# Fitting a helical minibinder to a GatB/YqeY domain

A helical surface that mixes charged side chains with small nonpolar patches poses an awkward problem: a binder must cover the patches without stranding polar groups that were well solvated in water. The target here was such a surface, on a GatB/YqeY domain-containing protein from Pseudomonadota.

Target sequence: MRDRIAQALTEAMKAKDQARVSTLRLIMAAIKDRDIAARAAEEGDSRVSDAEIAQILGKMIKQREDSIRAYEEAGRLELAERERAEIDIIREFLPRPLTEEEAARAVSESIARVNASSIRDMGAVMKDLKSRYAGRMDFAKAGAAVREALR

Starting design, a 90-residue minibinder: MSEERREYLRLKRELERLLRRFRRAVARYGGEEAAESFRFYEEKGPGIAEQAERAEGTPDAPEVFRLLSRRLREVLAAARETLEELEARA

The two are predicted to dock like this:
Amino acid sequence: MRDRIAQALTEAMKAKDQARVSTLRLIMAAIKDRDIAARAAEEGDSRVSDAEIAQILGKMIKQREDSIRAYEEAGRLELAERERAEIDIIREFLPRPLTEEEAARAVSESIARVNASSIRDMGAVMKDLKSRYAGRMDFAKAGAAVREALR
Amino acid sequence: MSEERREYLRLKRELERLLRRFRRAVARYGGEEAAESFRFYEEKGPGIAEQAERAEGTPDAPEVFRLLSRRLREVLAAARETLEELEARA
Repeated sequence: MRDRIAQALTEAMKAKDQARVSTLRLIMAAIKDRDIAARAAEEGDSRVSDAEIAQILGKMIKQREDSIRAYEEAGRLELAERERAEIDIIREFLPRPLTEEEAARAVSESIARVNASSIRDMGAVMKDLKSRYAGRMDFAKAGAAVREALR
Repeated sequence: MSEERREYLRLKRELERLLRRFRRAVARYGGEEAAESFRFYEEKGPGIAEQAERAEGTPDAPEVFRLLSRRLREVLAAARETLEELEARA
């Protein structure tokens, strides 16, 4: 994953695609920032995994989705479109998101996998979901579904 | 002055300080890749400042300043990391 992103940056620079270069540089910087945090925590391998990179990319997408809503409410449609274009670039490196049906099944399977029976188990369920579906699932929506299932 | 505007201005000044340090490092340790990276980060500030200026005095100014501050934090993180790698290779 990391090498695919780095190669895409090289190609975007050769093509002089400034918007694409801008987004890819932000992605690479976010990955490097996480690498430094991992070294400081002395977590064995000092380079983040592909799963951790997917979490970084998912967070970047969510932040941009929030920005799009705010820009549209403020009438700044050109800024919202820029954020949307950046999301498209980021998604190139992620597996496709789960459908609503797939996400619902994933929640049910996670509850079963960790033997969750009450709201006390929500943390274990959310940890399992985040480890398996980083970048493919809206964890705010999943958390609501888990809470409802564990009432 | 709103809290959102104050935070934006703080981050803008932080970026300006970082870019001055970055320019000096490029001059000292250089290479075309480092110079191109500096120009990339240098170009981010004016565009952000233009959007801040257009938002000033509008009802949505606090929200826009929050969004621009998020963008500045991303740019700062990227520029800081690039500069530290350049300085470490010296």

All structures and effects on binding were computed, not measured. Each trial was compared with the working design, the best found up to that point. Swaps always refer to the binder, whose second and third helices faced the target.

## Trial 1: Asp60His/Thr82Ser

In helix 3, Asp60 rested against target Ala74, while Thr82 had no lasting contact. The variant ranked far better and became the working design. His60 kept the Ala74 contact and hydrogen-bonded to the backbone of target Glu73, whereas Ser82 stayed uninvolved. Removing an acid near Glu73 plausibly helped, although the swaps were not tested separately.

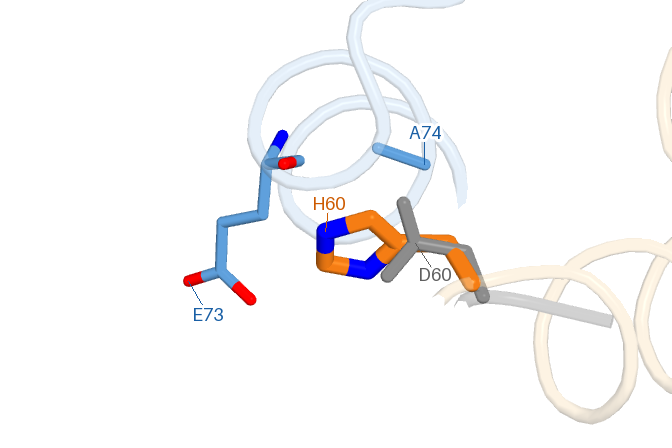
Asp60His beside target Glu73 and Ala74, with the old side chain gray, the new one orange and target residues blue. The close-ups each come from a single predicted structure, whose polar contacts are dashed; the text follows the consensus of the predictions, so the two can differ.

## Trial 2: Tyr41Asp/Leu67Met

Tyr41, in helix 2, grazed target Arg25, and Leu67, in helix 3, lay against target Ser67, Ala70 and Tyr71. Predicted affinity decreased, and the pair was dropped. The binder shifted, bringing Met67 to target Asp66 and breaking Gln51's backbone hydrogen bond with target Arg76. Leaving the Ala70/Tyr71 patch may have been the cost.

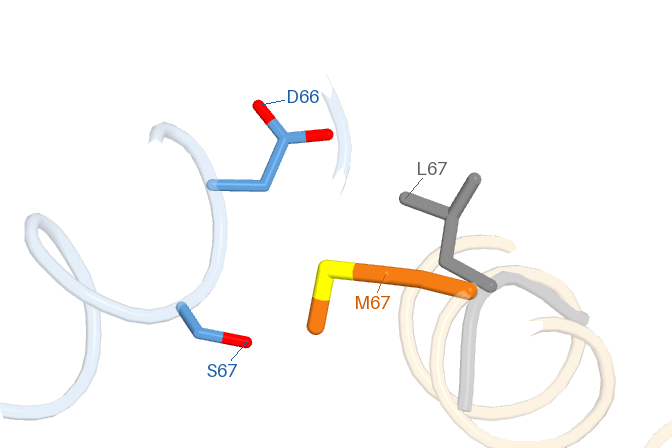
Leu67Met near target Asp66 and Ser67, with the old binder laid onto the new pose.

## Trial 3: Phe40Gln/Gln51Glu/Arg71Gln/Glu81Leu

On helix 2, Phe40 covered target Val21, Ser22 and Arg25, and Gln51 hydrogen-bonded to target Arg76. On helix 3, Arg71 paired with target Glu83 and Glu86 but lay near target Arg64, while Glu81 touched target Lys32 close to the acidic Asp33. The combination was predicted to bind better, and all four swaps were kept.

Gln40 hydrogen-bonded to target Gln18 and Arg25, Glu51 formed a salt bridge with target Arg76, and Gln71 hydrogen-bonded to target Tyr71. Leu81 settled against target Met28, Ala29 and Lys32. Relief of like-charge crowding may have contributed, but no swap can be credited alone.

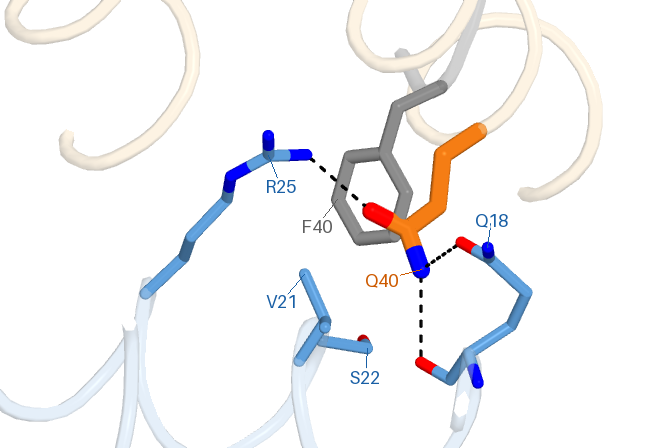
Phe40Gln among target Gln18, Val21, Ser22 and Arg25.

## Trial 4: Glu36Gln/Ser37His

In helix 2, Glu36 hydrogen-bonded to target Gln18, and Ser37 brushed target Arg25. This pair ranked worse and was discarded. His37 gained a hydrogen bond to Arg25, but Gln36 lost touch with the target, apparently a poor exchange.

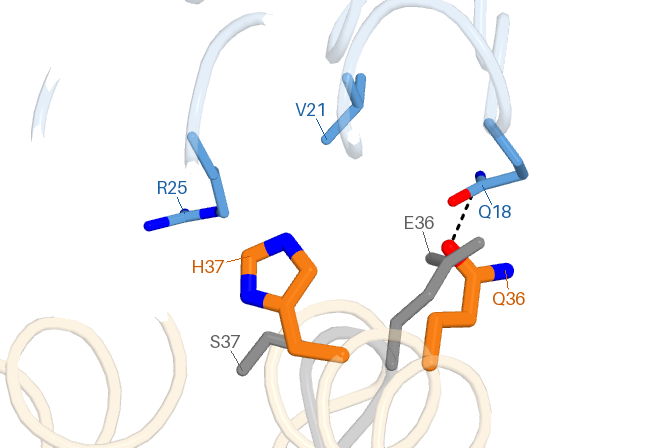
Ser37His and Glu36Gln near target Gln18, Val21 and Arg25.

## Trial 5: His60Lys/Gln71Leu

His60 by now only skimmed target Glu73, while Gln71 hydrogen-bonded to target Tyr71. Predicted affinity was much lower, so neither swap was kept. Both new side chains made only glancing contact. Leucine cannot hydrogen-bond and probably suited the polar surroundings of target Tyr71 and Glu83 poorly, though Lys60 may share the blame.

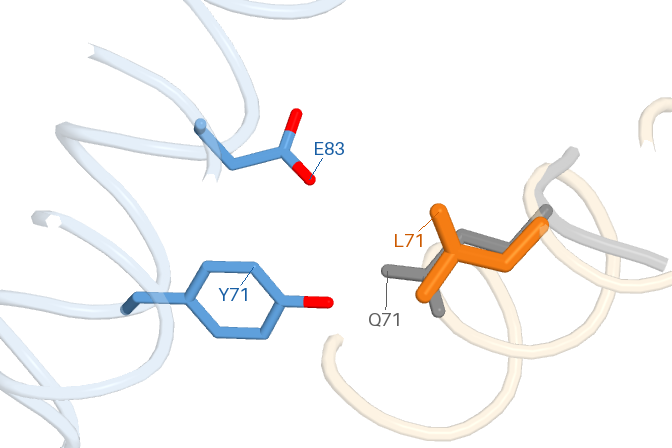
Gln71Leu beside target Tyr71 and Glu83.

## Trial 6: Ser37Asp/Arg54Leu/Glu63Pro/Gln71Leu

Ser37 bordered target Arg25, Arg54 leaned on target Arg76, Glu63 touched target Ala70, and Gln71 bonded to target Tyr71. The set ranked far worse and was rejected. No reliable binding arrangement emerged. Proline may have disturbed helix 3, and Leu71 again removed a hydrogen-bonding group.

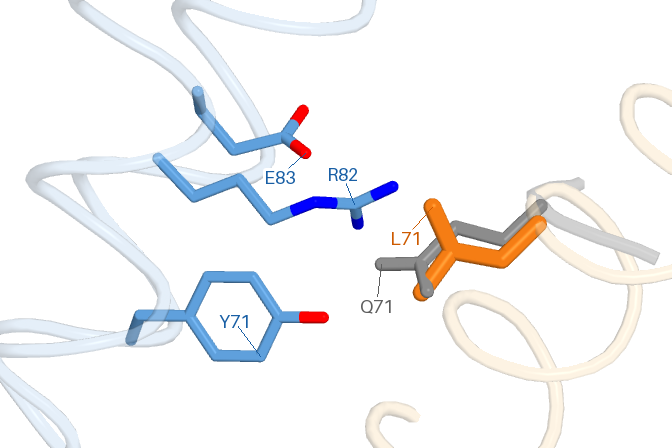
Gln71Leu near target Tyr71, Arg82 and Glu83.

## Trial 7: Lys44Tyr/Arg70Lys

Lys44, in helix 2, hydrogen-bonded to target Ser22. Arg70, in helix 3, touched target Gln63, hydrogen-bonded to target Ser67 and formed a salt bridge with target Glu83, despite the nearby target Arg64. The swaps were predicted to impair binding severely and were abandoned. The binder's placement became uncertain. Lysine keeps the charge but may not bridge several partners as arginine's broad guanidinium group can; the bulk of Tyr44 is another possible cause.

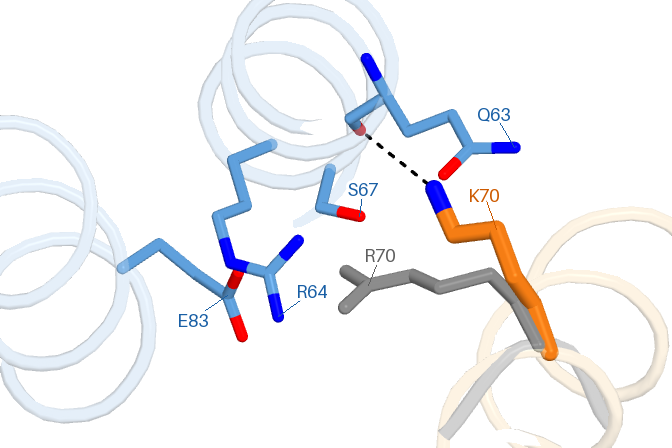
Arg70Lys among target Gln63, Arg64, Ser67 and Glu83.

## Trial 8: Ser37Phe/Gln40Arg/Glu43Asp/Ala79Ser

Ser37 lay at the edge of target Arg25, Gln40 bonded to target Gln18 and Arg25, and Glu43 and Ala79 had no steady partners. Predicted affinity decreased sharply, leaving the working design unchanged. Phe37 leaned on Arg25, while Arg40 kept the bond to the Gln18 backbone but lost those to both side chains. A positive charge beside Arg25 was probably unwelcome.

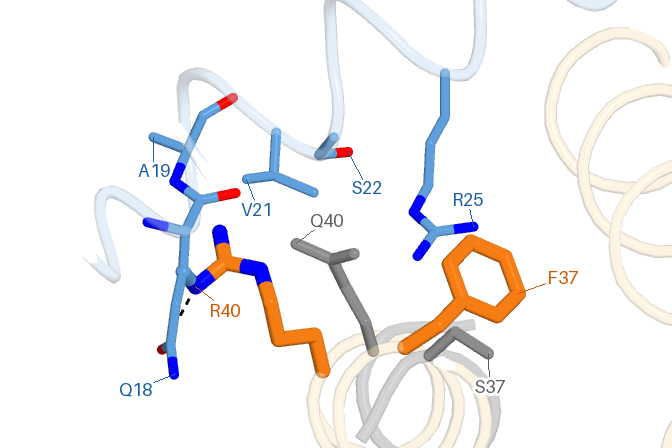
Gln40Arg and Ser37Phe near target Gln18, Ala19, Val21, Ser22 and Arg25.

## Trial 9: Ser37Ala/Arg54Gln

Ser37 scarcely reached target Arg25, and Arg54 sat against the like-charged target Arg76. The variant ranked about the same and was not adopted. Ala37 remained peripheral, and Gln54 hydrogen-bonded to Arg76. The contacts do not explain why this seemingly better pairing brought no gain.

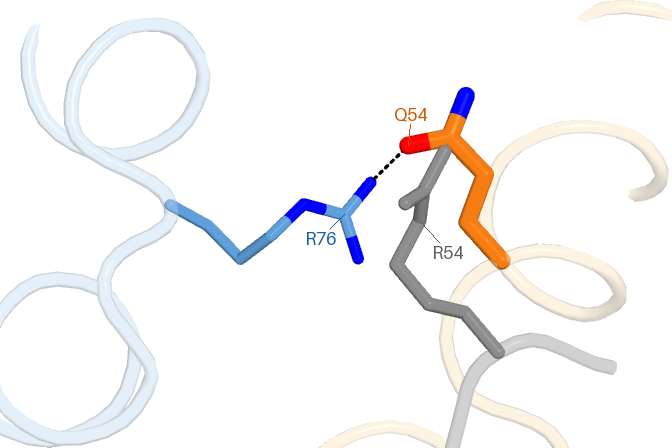
Arg54Gln beside target Arg76.

## Trial 10: Glu36Asp/Ser37Glu/Arg70Asn/Leu81Phe

Glu36 bonded to target Gln18, Ser37 grazed target Arg25, Arg70 linked target Ser67 and Glu83, and Leu81 covered target Met28, Ala29 and Lys32. The design was predicted to bind worse and was set aside. Both new acids formed salt bridges with Arg25, but Asn70 retained only a contact with target Gln63, and Phe81 only one with Lys32. Losing the Arg70 network likely helped outweigh the new ion pairs.

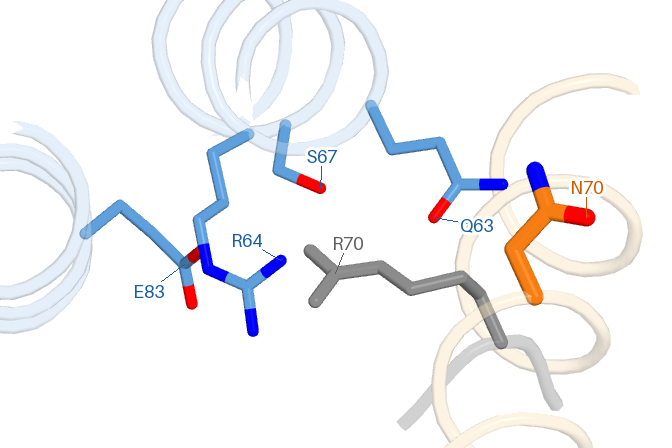
Arg70Asn among target Gln63, Arg64, Ser67 and Glu83.

## Trial 11: Glu36His/Leu81Phe

Glu36 again started from its bond to target Gln18, and Leu81 from the patch around target Ala29. Predicted affinity was essentially unchanged, and the working design stood. His36 hydrogen-bonded to target Gln18 and Arg25, while Phe81 touched only target Lys32. Either both swaps were tolerated or their effects cancelled.

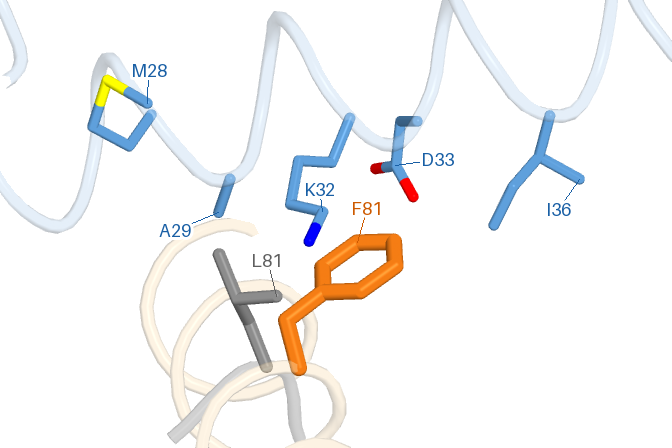
Leu81Phe near target Met28, Ala29, Lys32, Asp33 and Ile36.

## Trial 12: Tyr41Leu/Lys44Leu/Arg70Lys/Leu81Arg

Tyr41 brushed target Arg25, Lys44 bonded to target Ser22, Arg70 bridged target Ser67 and Glu83, and Leu81 lay against target Lys32. This variant ranked far worse and went no further. No dependable complex was modelled, as in the earlier trial with Lys70. Arg81 might also have been repelled by Lys32.

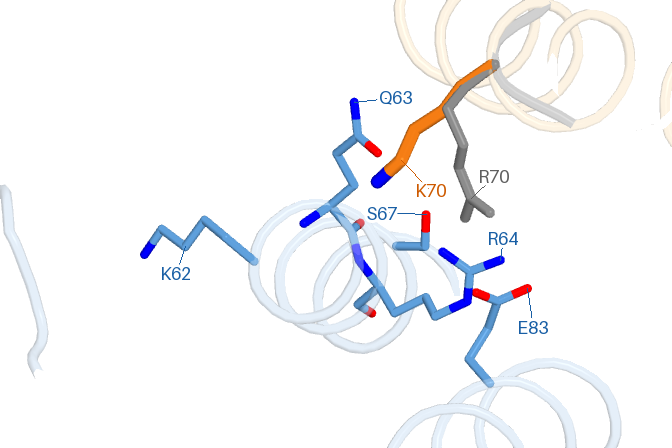
Arg70Lys near target Lys62, Gln63, Arg64, Ser67 and Glu83, with the variant laid onto the earlier design's pose.

## Trial 13: Gln40Met/Pro46Asp/Gln71Arg/Ala78Val

Gln40 bonded to target Gln18 and Arg25, Pro46 had no steady contact, Gln71 bonded to target Tyr71, and Ala78 touched target Arg25. Predicted binding hardly changed, so the swaps were not retained. Met40 lay against target Ser22 and Arg25, Arg71 regained its salt bridges, and Val78 also reached target Leu26. Positions 40 and 71 thus appeared to allow more than one solution.

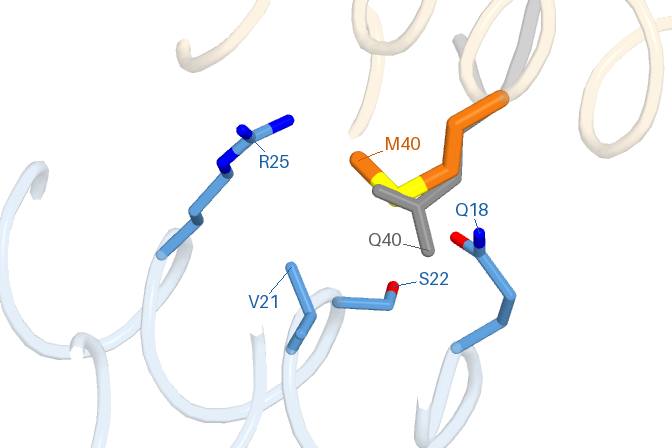
Gln40Met among target Gln18, Val21, Ser22 and Arg25.

## Trial 14: Val64Leu/Leu67Val

In helix 3, Val64 made no lasting contact, while Leu67 touched target Ser67 and Tyr71. Predicted affinity increased, and this became the working design. The longer Leu64 reached target Ala70, Tyr71 and Ala74, Val67 preserved the existing contacts, and His60 recovered its bond to the target Glu73 backbone. Redistributing bulk across one helical turn probably covered this nonpolar patch more fully.

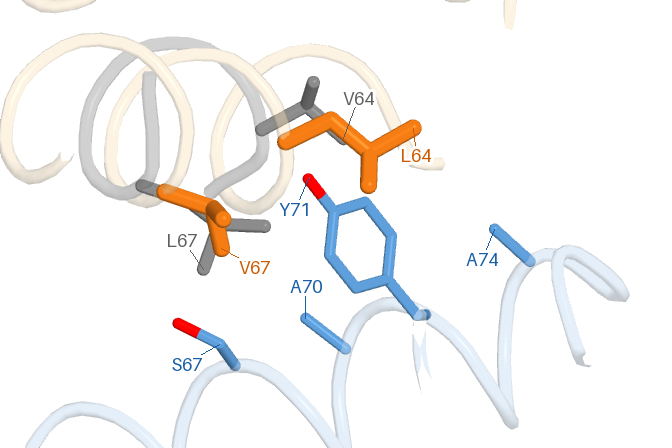
Leu67Val and Val64Leu against target Ser67, Ala70, Tyr71 and Ala74.

## Trial 15: Leu68His/Arg70His/Glu74Ala/Ala77Tyr

Leu68 skimmed target Tyr71, and Ala77 target Ala29 and Asp33. Arg70 held target Ser67 and Glu83, while Glu74 touched target Leu26 and paired with target Arg64. The set was predicted to bind far worse and was dropped. The binder found no well-defined position, plausibly because both neighbouring salt bridges were removed together.

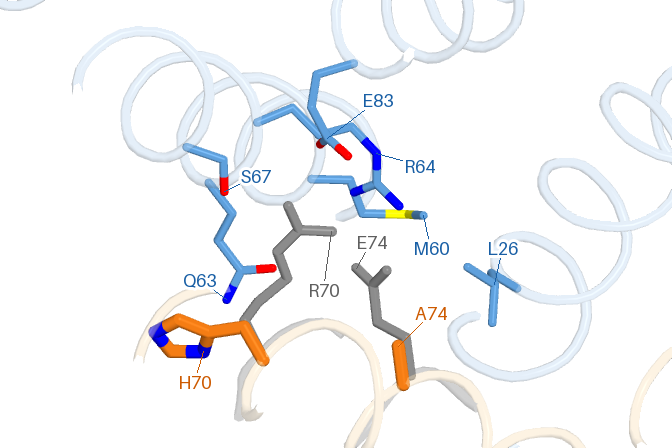
Arg70His and Glu74Ala near target Leu26, Met60, Gln63, Arg64, Ser67 and Glu83.

## Trial 16: Ser37Ala/Lys44Met

Ser37 grazed target Arg25, and Lys44 hydrogen-bonded to target Ser22. The pair ranked level with the working design and was not kept. Met44 only brushed Ser22, suggesting that this bond was dispensable and pointing more toward Lys70 in trials 7 and 12.

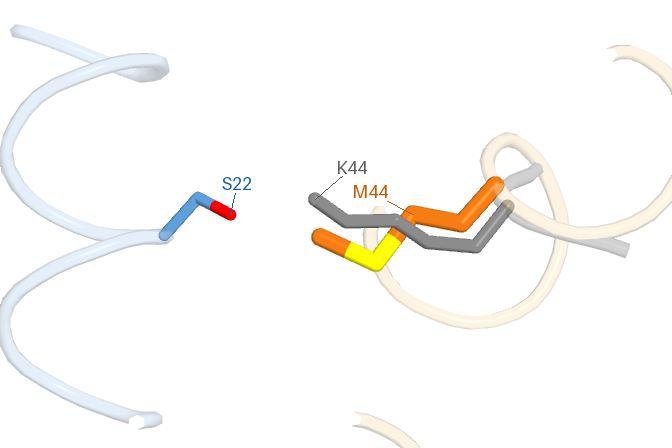
Lys44Met beside target Ser22.

## What this target wants from a binder

The best design came from trial 14, carried the swaps of trials 1, 3 and 14, and ranked far better than the start.

Final sequence: MSEERREYLRLKRELERLLRRFRRAVARYGGEEAAESFRQYEEKGPGIAEEAERAEGTPHAPELFRVLSRQLREVLAAARLSLEELEARA

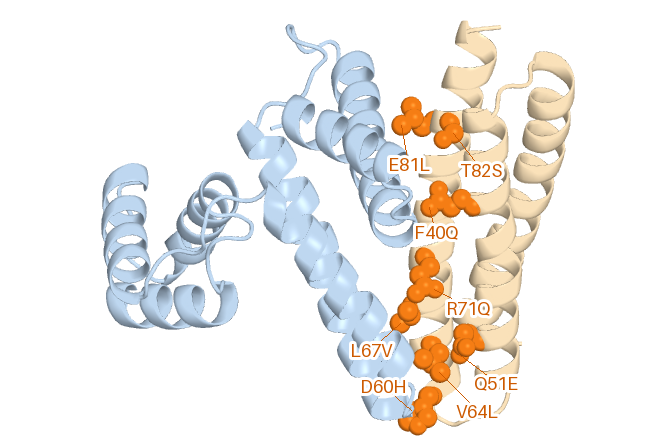
The final complex, with the target pale blue, the binder pale orange and side chains that differ from the start as orange spheres.

The predictions favor a helix 3 that combines nonpolar cover with matched charges. Leu64 and Val67 together covered target Ala70, Tyr71 and Ala74, with His60 hydrogen-bonding at the edge. Arg70 engaged target Ser67 and Glu83, while Glu74 paired with target Arg64. Position 71 suited a hydrogen-bonding glutamine or arginine, and position 81 a nonpolar residue beside target Lys32. On helix 2, the predictions favor an uncharged residue at 40 near target Arg25, and Glu51 opposite target Arg76.

They disfavor replacing Arg70, even with lysine, as well as leucine at 71, proline within helix 3, arginine at 40 or 81, and anything larger than serine at 37. Each of these came with other swaps, so the warnings remain inferences.